# Designing a minibinder against a PqqD family protein

A tyrosine sits on a strand of this PqqD family protein from Pseudomonadota, offering a partner both an aromatic ring and a stretch of backbone to pair with. Around it lie more strands and a set of helices. Here a 91-residue minibinder is mutated against that surface, with each mutant compared to the working design, the best one so far. All structures and binding outcomes come from computer prediction, not measurement.

Target sequence: MTATTANVTLSSRVTVPDDVLFQELNGEAVILDLASERYFGLDAVGTRFWELVSHDPGMQVAFEQLLREYDVDAAQLESDLLALARDLLDAGLIRIE

Starting binder: EPPYSSYDENGNPLLPLSMEKDDDGEITLRQYRRSDDGDPANNELLYVGTVDADRNMVFREADEDDEPYYDPDDPRYEYLGYRQRYRRRRQ

Computed backbone of the complex, before any changes:
């Protein structure tokens, strides 16, 4: 099983590689991947997701916390969060444990 | 539909960061004020950043010696925040 082929679910745990740097600026995030020399922007919700999984790697925990913080349907949040996590996984910015 | 931008402490609308890596491997980050007219030629360089020895991104205000650079088509950049915006819950 490799990170590039694994499906992410709310039961997944994710980690951030050491060479991936993060800075919050004005409620949004910039991510710099030193290994690939690529850089990425996140909106406020994506920034909050990144902060949550960096502290506690459980997808379900991050989902539940975001659902408490934002006025959004649970199904919509789940869909958006899994899509974001998949994008981050495909970019090499997170790994599934 | 509103532009996806943030604001600094002075109320300047900001563009996403841009990154440049020189031949020596040094990384420079640049953050621009988004022009009021939407013309990229009128964007103003506001902040310049570097990556320090502890792997922190550190920013300062730009000065007259800082060379502006902005490539909206930089293939190294990807914005992953095009999700639907949510409003924060009221307590």
């Amino acid at each position: 099983m490799t990170a590039t082929t694994a499906n992410v679910t709310l039961s997944s745990r994710v980690t951030v590689p050491d060479d991936v740097l993060f800075q919050e600026l004005n409620g949004e995030a910039v991510i710099l991947d030193l290994a690939s020399e690529r850089y990425f922007g996140l909106d406020a919700v994506g920034t909050r997701f990144w902060e949550l999984v960096s502290h506690d790697p459980g997808m379900q925990v991050a989902f539940e916390q975001l659902l408490r913080e934002y006025d959004v349907d649970a199904a919509q949040l789940e869909s958006d969060l899994l899509a974001l996590a998949r994008d981050l996984l495909d970019a090499g910015l997170i790994r599934i444990e | 539909e509103p532009p996806y931008s943030s604001y600094d402490e002075n109320g300047n609308p900001l563009l996403p960061l841009s990154m440049e890596k020189d031949d020596d491997g040094e990384i420079t980050l640049r953050q621009y004020r988004r022009s009021d007219d939407g013309d990229p030629a009128n964007n103003e360089l506001l902040y310049v950043g570097t990556v320090d020895a502890d792997r922190n991104m550190v920013f300062r205000e730009a000065d007259e010696d800082d060379e502006p650079y902005y490539d909206p088509d930089d293939p190294r950049y990807e914005y992953l925040g095009y999700r639907q915006r949510y409003r924060r819950r009221r307590q």

At the outset, the binder's fifth strand runs alongside target Y39 to G41. Its earlier strands cover a patch around target L21, L25 and V30, and its tail reaches target Y70.

## D74W

What does D74W do to predicted binding?

Result: It weakens it. The binder's loop aspartate hydrogen-bonds to target Y39, while tryptophan finds no stable contact. The large ring may be a poor fit for this loop.

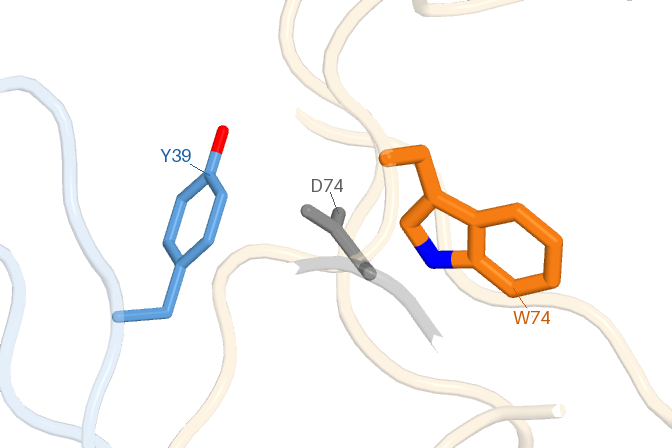
D74W beside target Y39, with the old side chain gray, the new one orange and the target blue. Dashes in these pictures mark polar contacts in a single prediction; the text follows the consensus of the predictions, so the two can differ.

## Y77N

True or false: Y77N barely changes predicted binding.

Result: False; it deteriorates. Binder Y77, on the fifth strand, lies against target Y39, F40 and G41, and the mutant has no reliable placement. Small, polar asparagine probably cannot replace that broad surface.

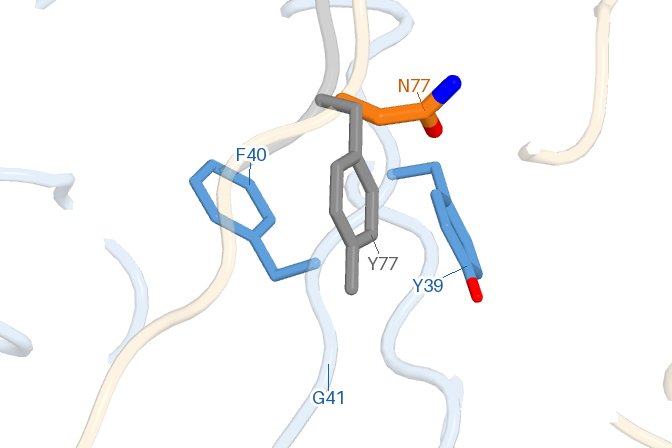
Y77N with target Y39, F40 and G41.

## S18E + R55M + R83A

Is S18E + R55M + R83A predicted to make a better binder?

Result: No, a worse one, with no dependable bound structure. Binder S18 only grazes target Y39, but the arginines form salt bridges, R55 to target D19 and R83 to target D87. Removing those charges may hurt, though no single mutation can be blamed.

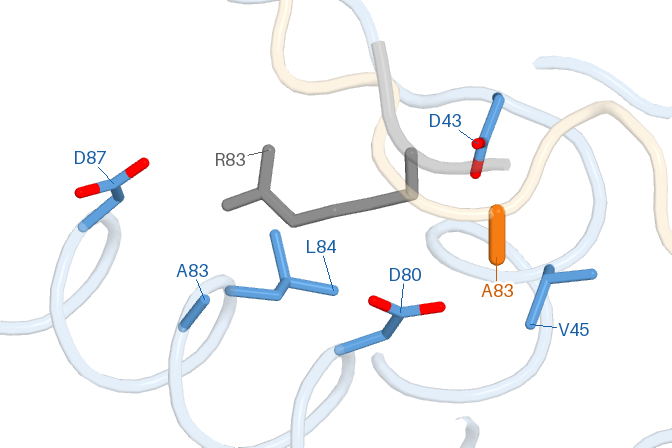
R83A near target A83, L84 and D87.

## E78R

Is predicted binding lost with E78R?

Result: No, it is gained. This fifth-strand position keeps its backbone hydrogen bonds to target Y39 and G41 and its contact with target F40. The charge reversal swaps a salt bridge with target R38 for one with target D87, which may suit arginine's long reach. Binder S5 and S6 also gain hydrogen bonds around target E28. E78R enters the working design.

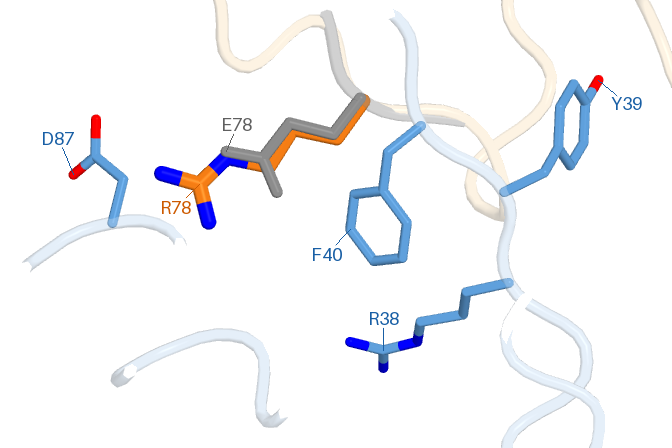
E78R with target R38, Y39, F40 and D87.

## R55W + R78K + R87L

How does R55W + R78K + R87L affect modelled binding?

Result: It becomes much weaker. Binder W55 still touches target L21 but gives up the salt bridge to target D19. Binder K78, though positive, no longer pairs with target D87. In the binder's tail, L87 loses the backbone bond to target D71. Any of these losses could contribute.

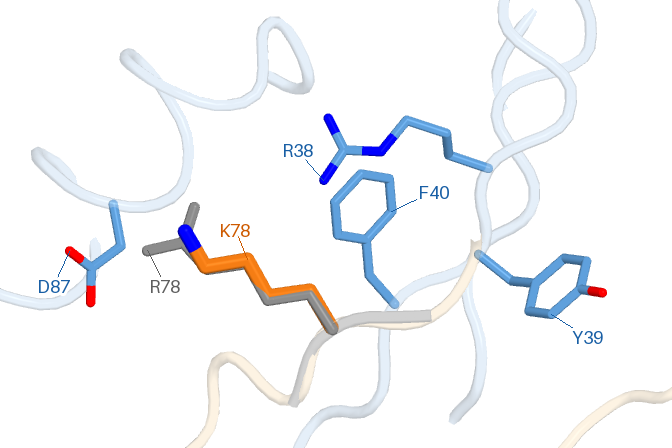
R78K with target R38, Y39, F40 and D87.

## Q31R + R78Q + L80F

True or false: Q31R + R78Q + L80F leaves predicted binding much the same.

Result: False; it falls. On the fifth strand, binder F80 reaches beyond target F40 into a hydrophobic pocket lined by L42, L84, L88 and L93. However, binder Q78 loses its bonds to target D87 and Y39. On the second strand, binder R31 trades contact with target L25 for a salt bridge to E28. The losses seem to outweigh the added burial.

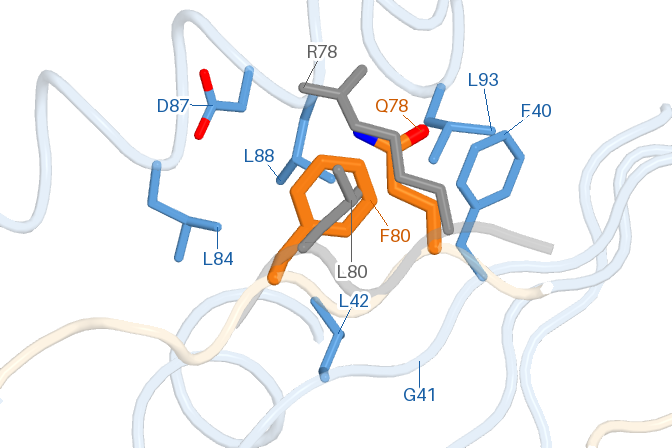
L80F and R78Q with target F40, L42, L84, D87, L88 and L93.

## Y77F

Does Y77F improve the binder in the prediction?

Result: No, it makes it worse. Phenylalanine touches the same target residues, Y39, F40 and G41, so local contacts do not explain the drop. With asparagine also faring worse, both ring and hydroxyl appear to matter.

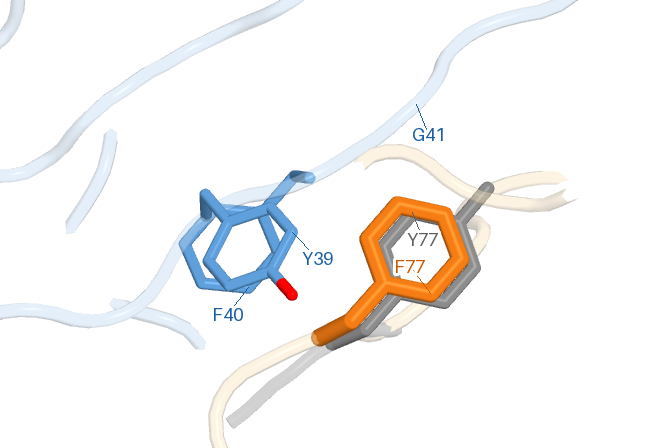
Y77F with target Y39, F40 and G41.

## A53E

Does A53E cost any predicted binding?

Result: No, it is about preserved. Neither residue at this binder loop position holds a contact with the target, so the new charge presumably faces solvent. The working design keeps alanine.

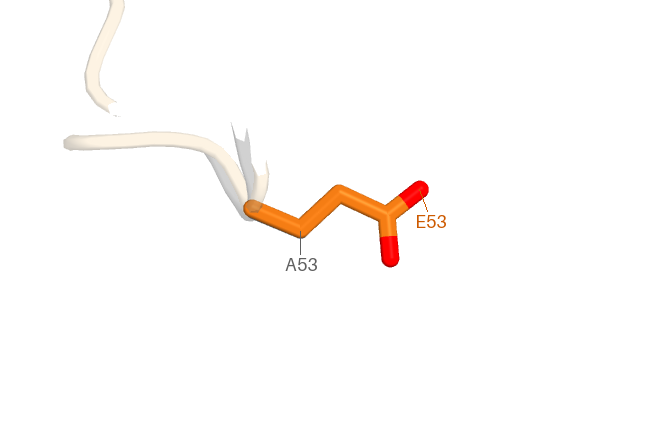
A53E, with no target residue close enough to draw.

## L17I + F59L + Y79A

What follows for predicted binding from L17I + F59L + Y79A?

Result: It drops sharply, and the complex cannot be modelled with confidence. All three binder positions sit on strands: L17 meets target V30, F59 covers target Q23 and L25, and Y79 lies along target G41 to D43. Removing two rings while reshaping the leucine probably strips away too much fitted surface.

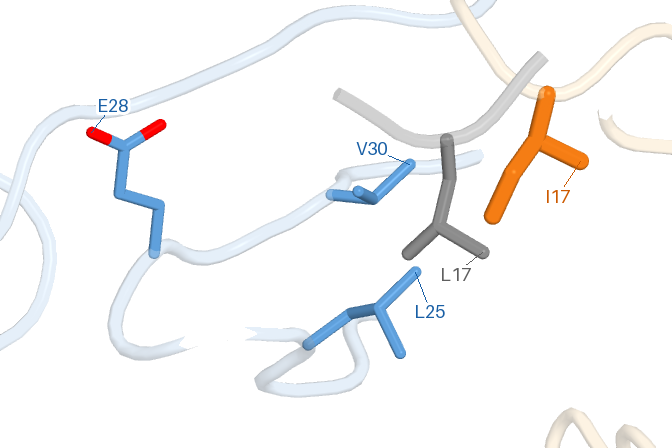
L17I with target L25, E28 and V30.

## K21R

True or false: K21R makes little difference to modelled binding.

Result: False; it worsens. On the binder's first strand, lysine forms a salt bridge with target E37. Arginine touches that glutamate without bridging, and hydrogen bonds to target L25 and E28 vanish elsewhere. In this setting, the same charge in another shape seems to fit less well.

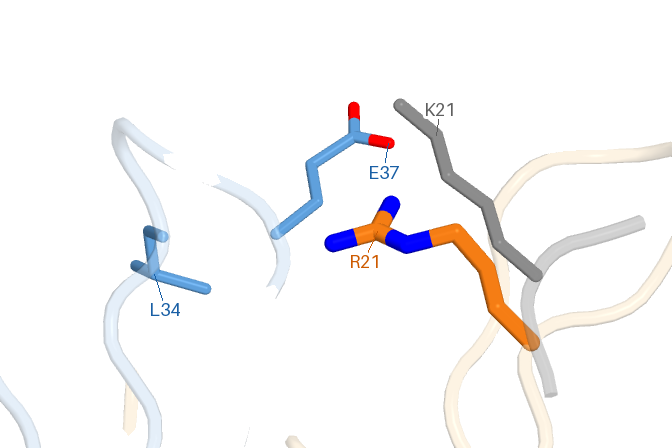
K21R with target L34 and E37.

## M57F + D74A + Q84R

Is M57F + D74A + Q84R expected to give a better binder?

Result: No, it is about the same, and is not kept. Binder F57, on the fourth strand, covers target L21, F22, Q23 and V30 as methionine does, adding a backbone bond to Q23. Binder R84, in the tail, gains a hydrogen bond to target Q76, while binder A74 lets go of target Y39. Either the changes offset each other or the aspartate's bond is dispensable.

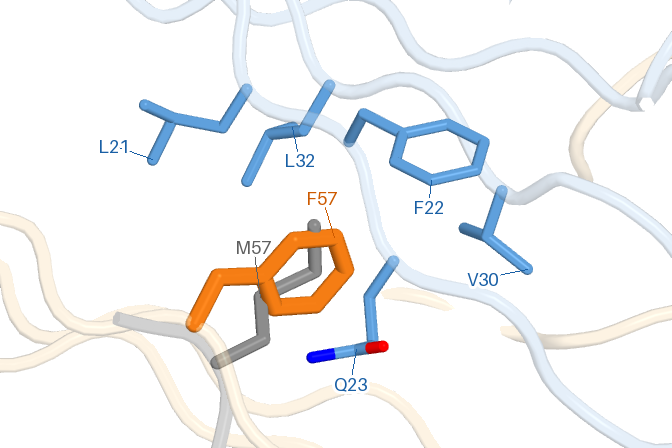
M57F with target L21, F22, Q23, V30 and L32.

## K21R + Q31K + Q84M

Is modelled binding lost with K21R + Q31K + Q84M?

Result: Yes, it declines. Binder R21 does bridge to target E37 here, but binder K31 loses glutamine's hydrogen bonds to target L25 and N26. Binder M84 settles against target V45, D80 and L84, while binder Y82 loses contacts with target D43 and D80. The methionine may be competing with the tyrosine for space.

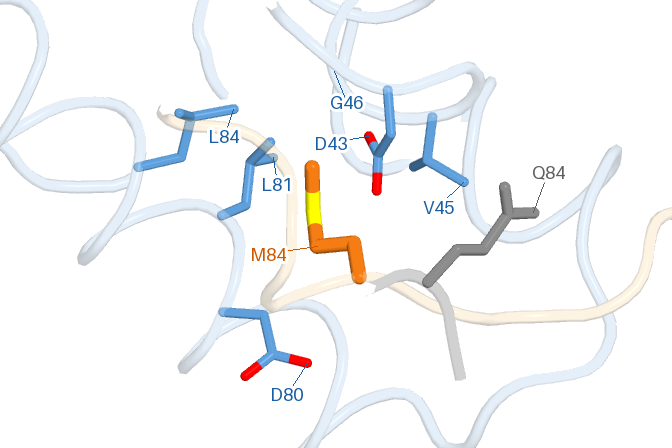
Q84M near target V45, D80 and L84, with the old binder laid onto the new pose.

## R55Y + F59L + D74W

What is the predicted effect of R55Y + F59L + D74W?

Result: Binding becomes far weaker, with no trustworthy pose. The binder gives up the charge that pairs with target D19, the ring over target L25 and the aspartate that bonds to target Y39. Only D74W is known to be unfavorable alone.

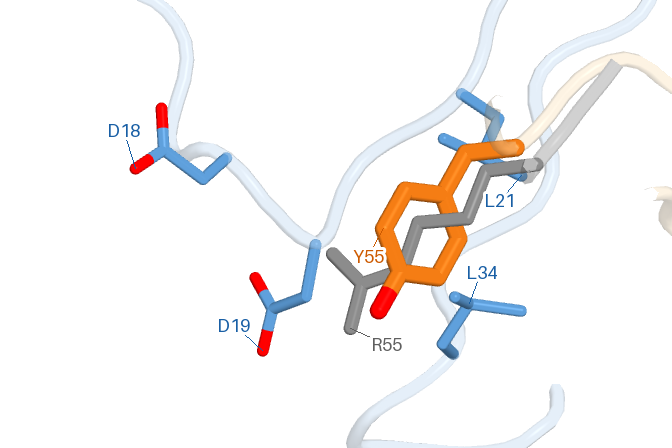
R55Y with target D18, D19, L21 and L34.

## K21R + Q31L + L80F

True or false: K21R + Q31L + L80F hardly alters predicted binding.

Result: False; it improves greatly. Binder F80 fills the pocket of target F40, L42, L84, L88 and L93, and its backbone now bonds to target D43 as well as G41. Binder R21 bridges to target E37, and binder L31 touches target L25 without glutamine's hydrogen bonds. The buried ring is a plausible driver, this time with binder R78 retained, but it is not tested alone. All three mutations join the working design.

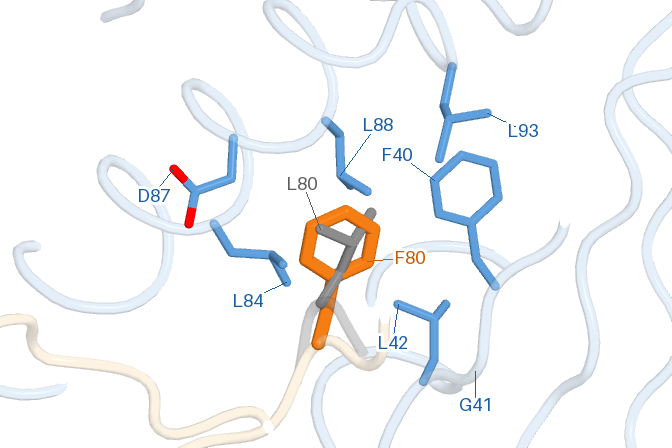
L80F with target F40, L42, L84, L88 and L93.

## L17Y + Y47L + F80L

Does L17Y + Y47L + F80L yield a better binder in the model?

Result: No, a far worse one. Binder L80 withdraws from target L84, L88 and L93 and loses the backbone bond to target D43. Binder L47, on the third strand, cannot keep tyrosine's hydrogen bond to target N26, while binder Y17 adds contact with target G41. This fits a need for the larger ring in the pocket, without proving it.

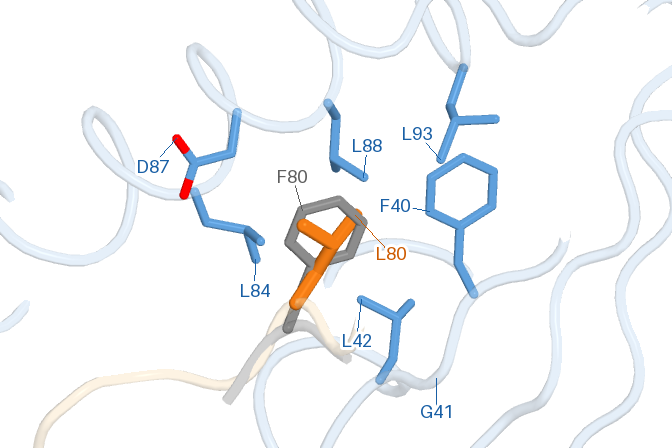
F80L with target F40, L42, L84, L88 and L93.

## Y82F

Does predicted binding suffer with Y82F?

Result: No, it roughly holds. Either ring at this binder loop position rests on target V45, D80 and L84, with a backbone bond to target D43. Phenylalanine also touches target G46 and L81, for no clear gain. The hydroxyl seems optional, and tyrosine stays.

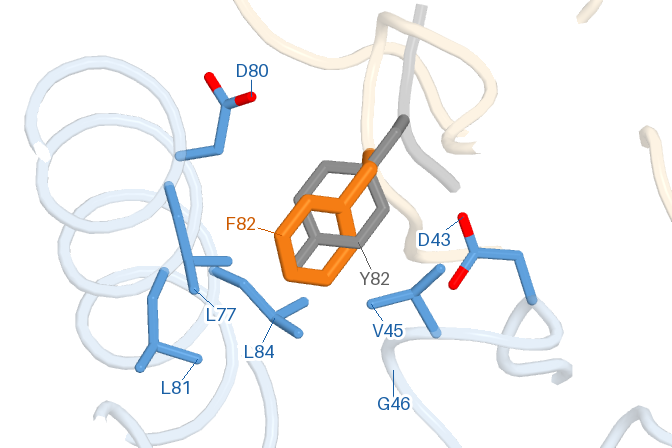
Y82F with target D43, V45, D80, L81 and L84.

## R21K

What does R21K mean for computed binding?

Result: It is essentially unchanged, so the working design keeps arginine. Both binder residues form the salt bridge to target E37. This suggests that K21R contributed little to the earlier large gain.

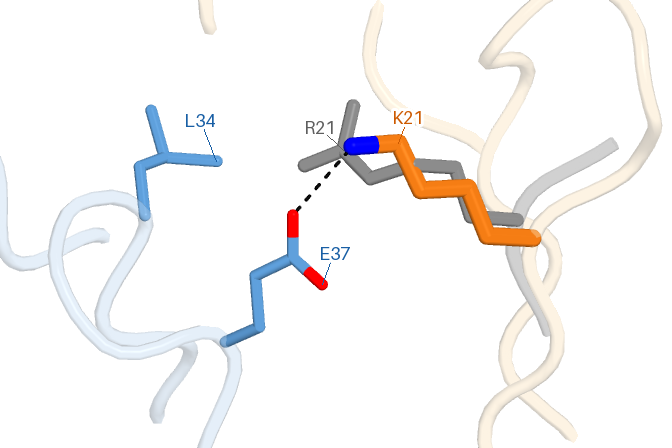
R21K with target L34 and E37.

## L15Y + R21K + L31Q

True or false: L15Y + R21K + L31Q has little effect on predicted binding.

Result: False; it strengthens. In a binder loop, L15 only brushes the target, whereas Y15 lies against target N26 and E28. Binder Q31 restores hydrogen bonds to target L25 and N26, and binder S6 gains bonds to target E28 and A44. Since R21K, which keeps the bridge to target E37, is neutral alone, the gain probably comes from one or both of the others. All three are carried forward.

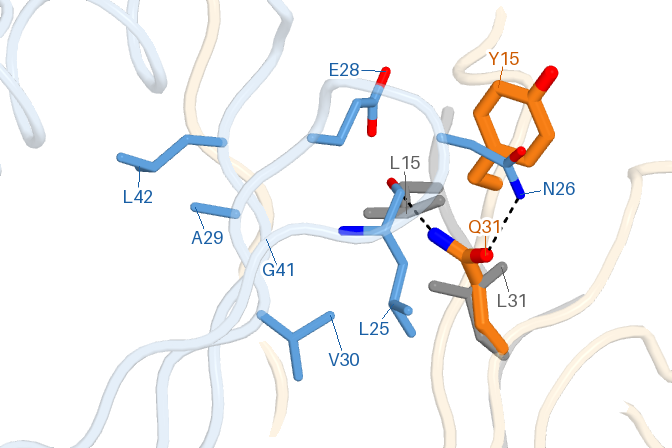
L31Q and L15Y with target L25, N26 and E28.

## M19R + F59I + R76K

Is M19R + F59I + R76K a predicted improvement?

Result: No, it is far worse. On the first strand, binder R19 gains a hydrogen bond to the backbone of target E37 but loses the one to target Y39. Binder I59 no longer reaches target V30, and binder K76 keeps its loop's backbone pairing with target Y39. These modest changes do not fully explain so large a drop.

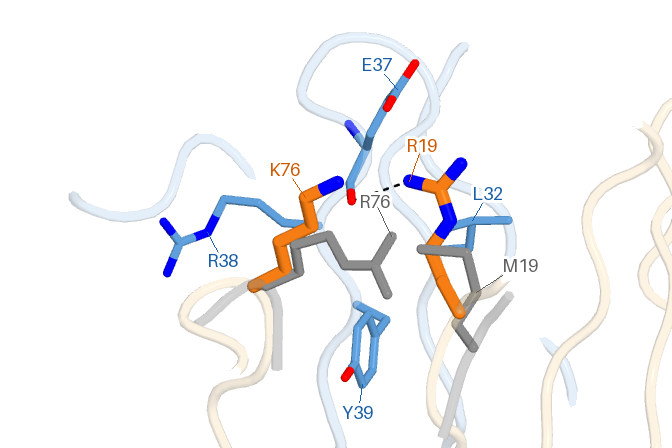
M19R and R76K with target E37, R38 and Y39.

## The final design

The best design comes from the L15Y + R21K + L31Q mutant. It differs from the start by L15Y + E78R + L80F, has a confidently modelled interface and is predicted to bind far better.

Final binder: EPPYSSYDENGNPLYPLSMEKDDDGEITLRQYRRSDDGDPANNELLYVGTVDADRNMVFREADEDDEPYYDPDDPRYRYFGYRQRYRRRRQ

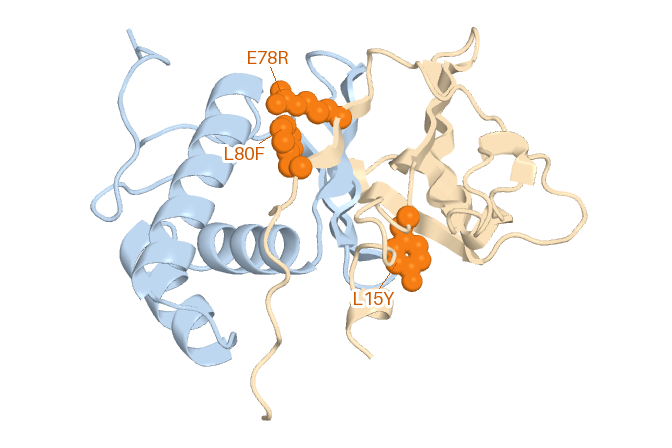
The final complex, with the target pale blue, the binder pale orange and side chains that differ from the start as orange spheres.

## What this target wants

The predictions favor a binder whose backbone pairs with target Y39, G41 and D43, using positions 76 to 82. Along that stretch they prefer tyrosine at 77, arginine at 78, and phenylalanine at 80 to enter the pocket by target F40 and L88. Arginine 78 is the clearest single gain, although its salt bridge to target D87 is absent from the final model. Binder position 82 accepts tyrosine or phenylalanine.

On the other strands, the favored designs keep binder F59 over target L25 and V30, R55 by target D19, and a positive residue at 21, with lysine the safer choice, by target E37. Binder Y15 and Q31 suit the polar edge around target N26. In the tail, binder Y86, R88 and R89 hold the region around target Y70, though they are never varied.

The predictions argue against tryptophan at binder position 74 and either tested replacement of Y77. Every mutant that shrinks binder F59 or replaces R55 also fares worse, though always alongside other mutations. Above all, they discourage buying new side-chain contacts at the cost of backbone pairing with target Y39.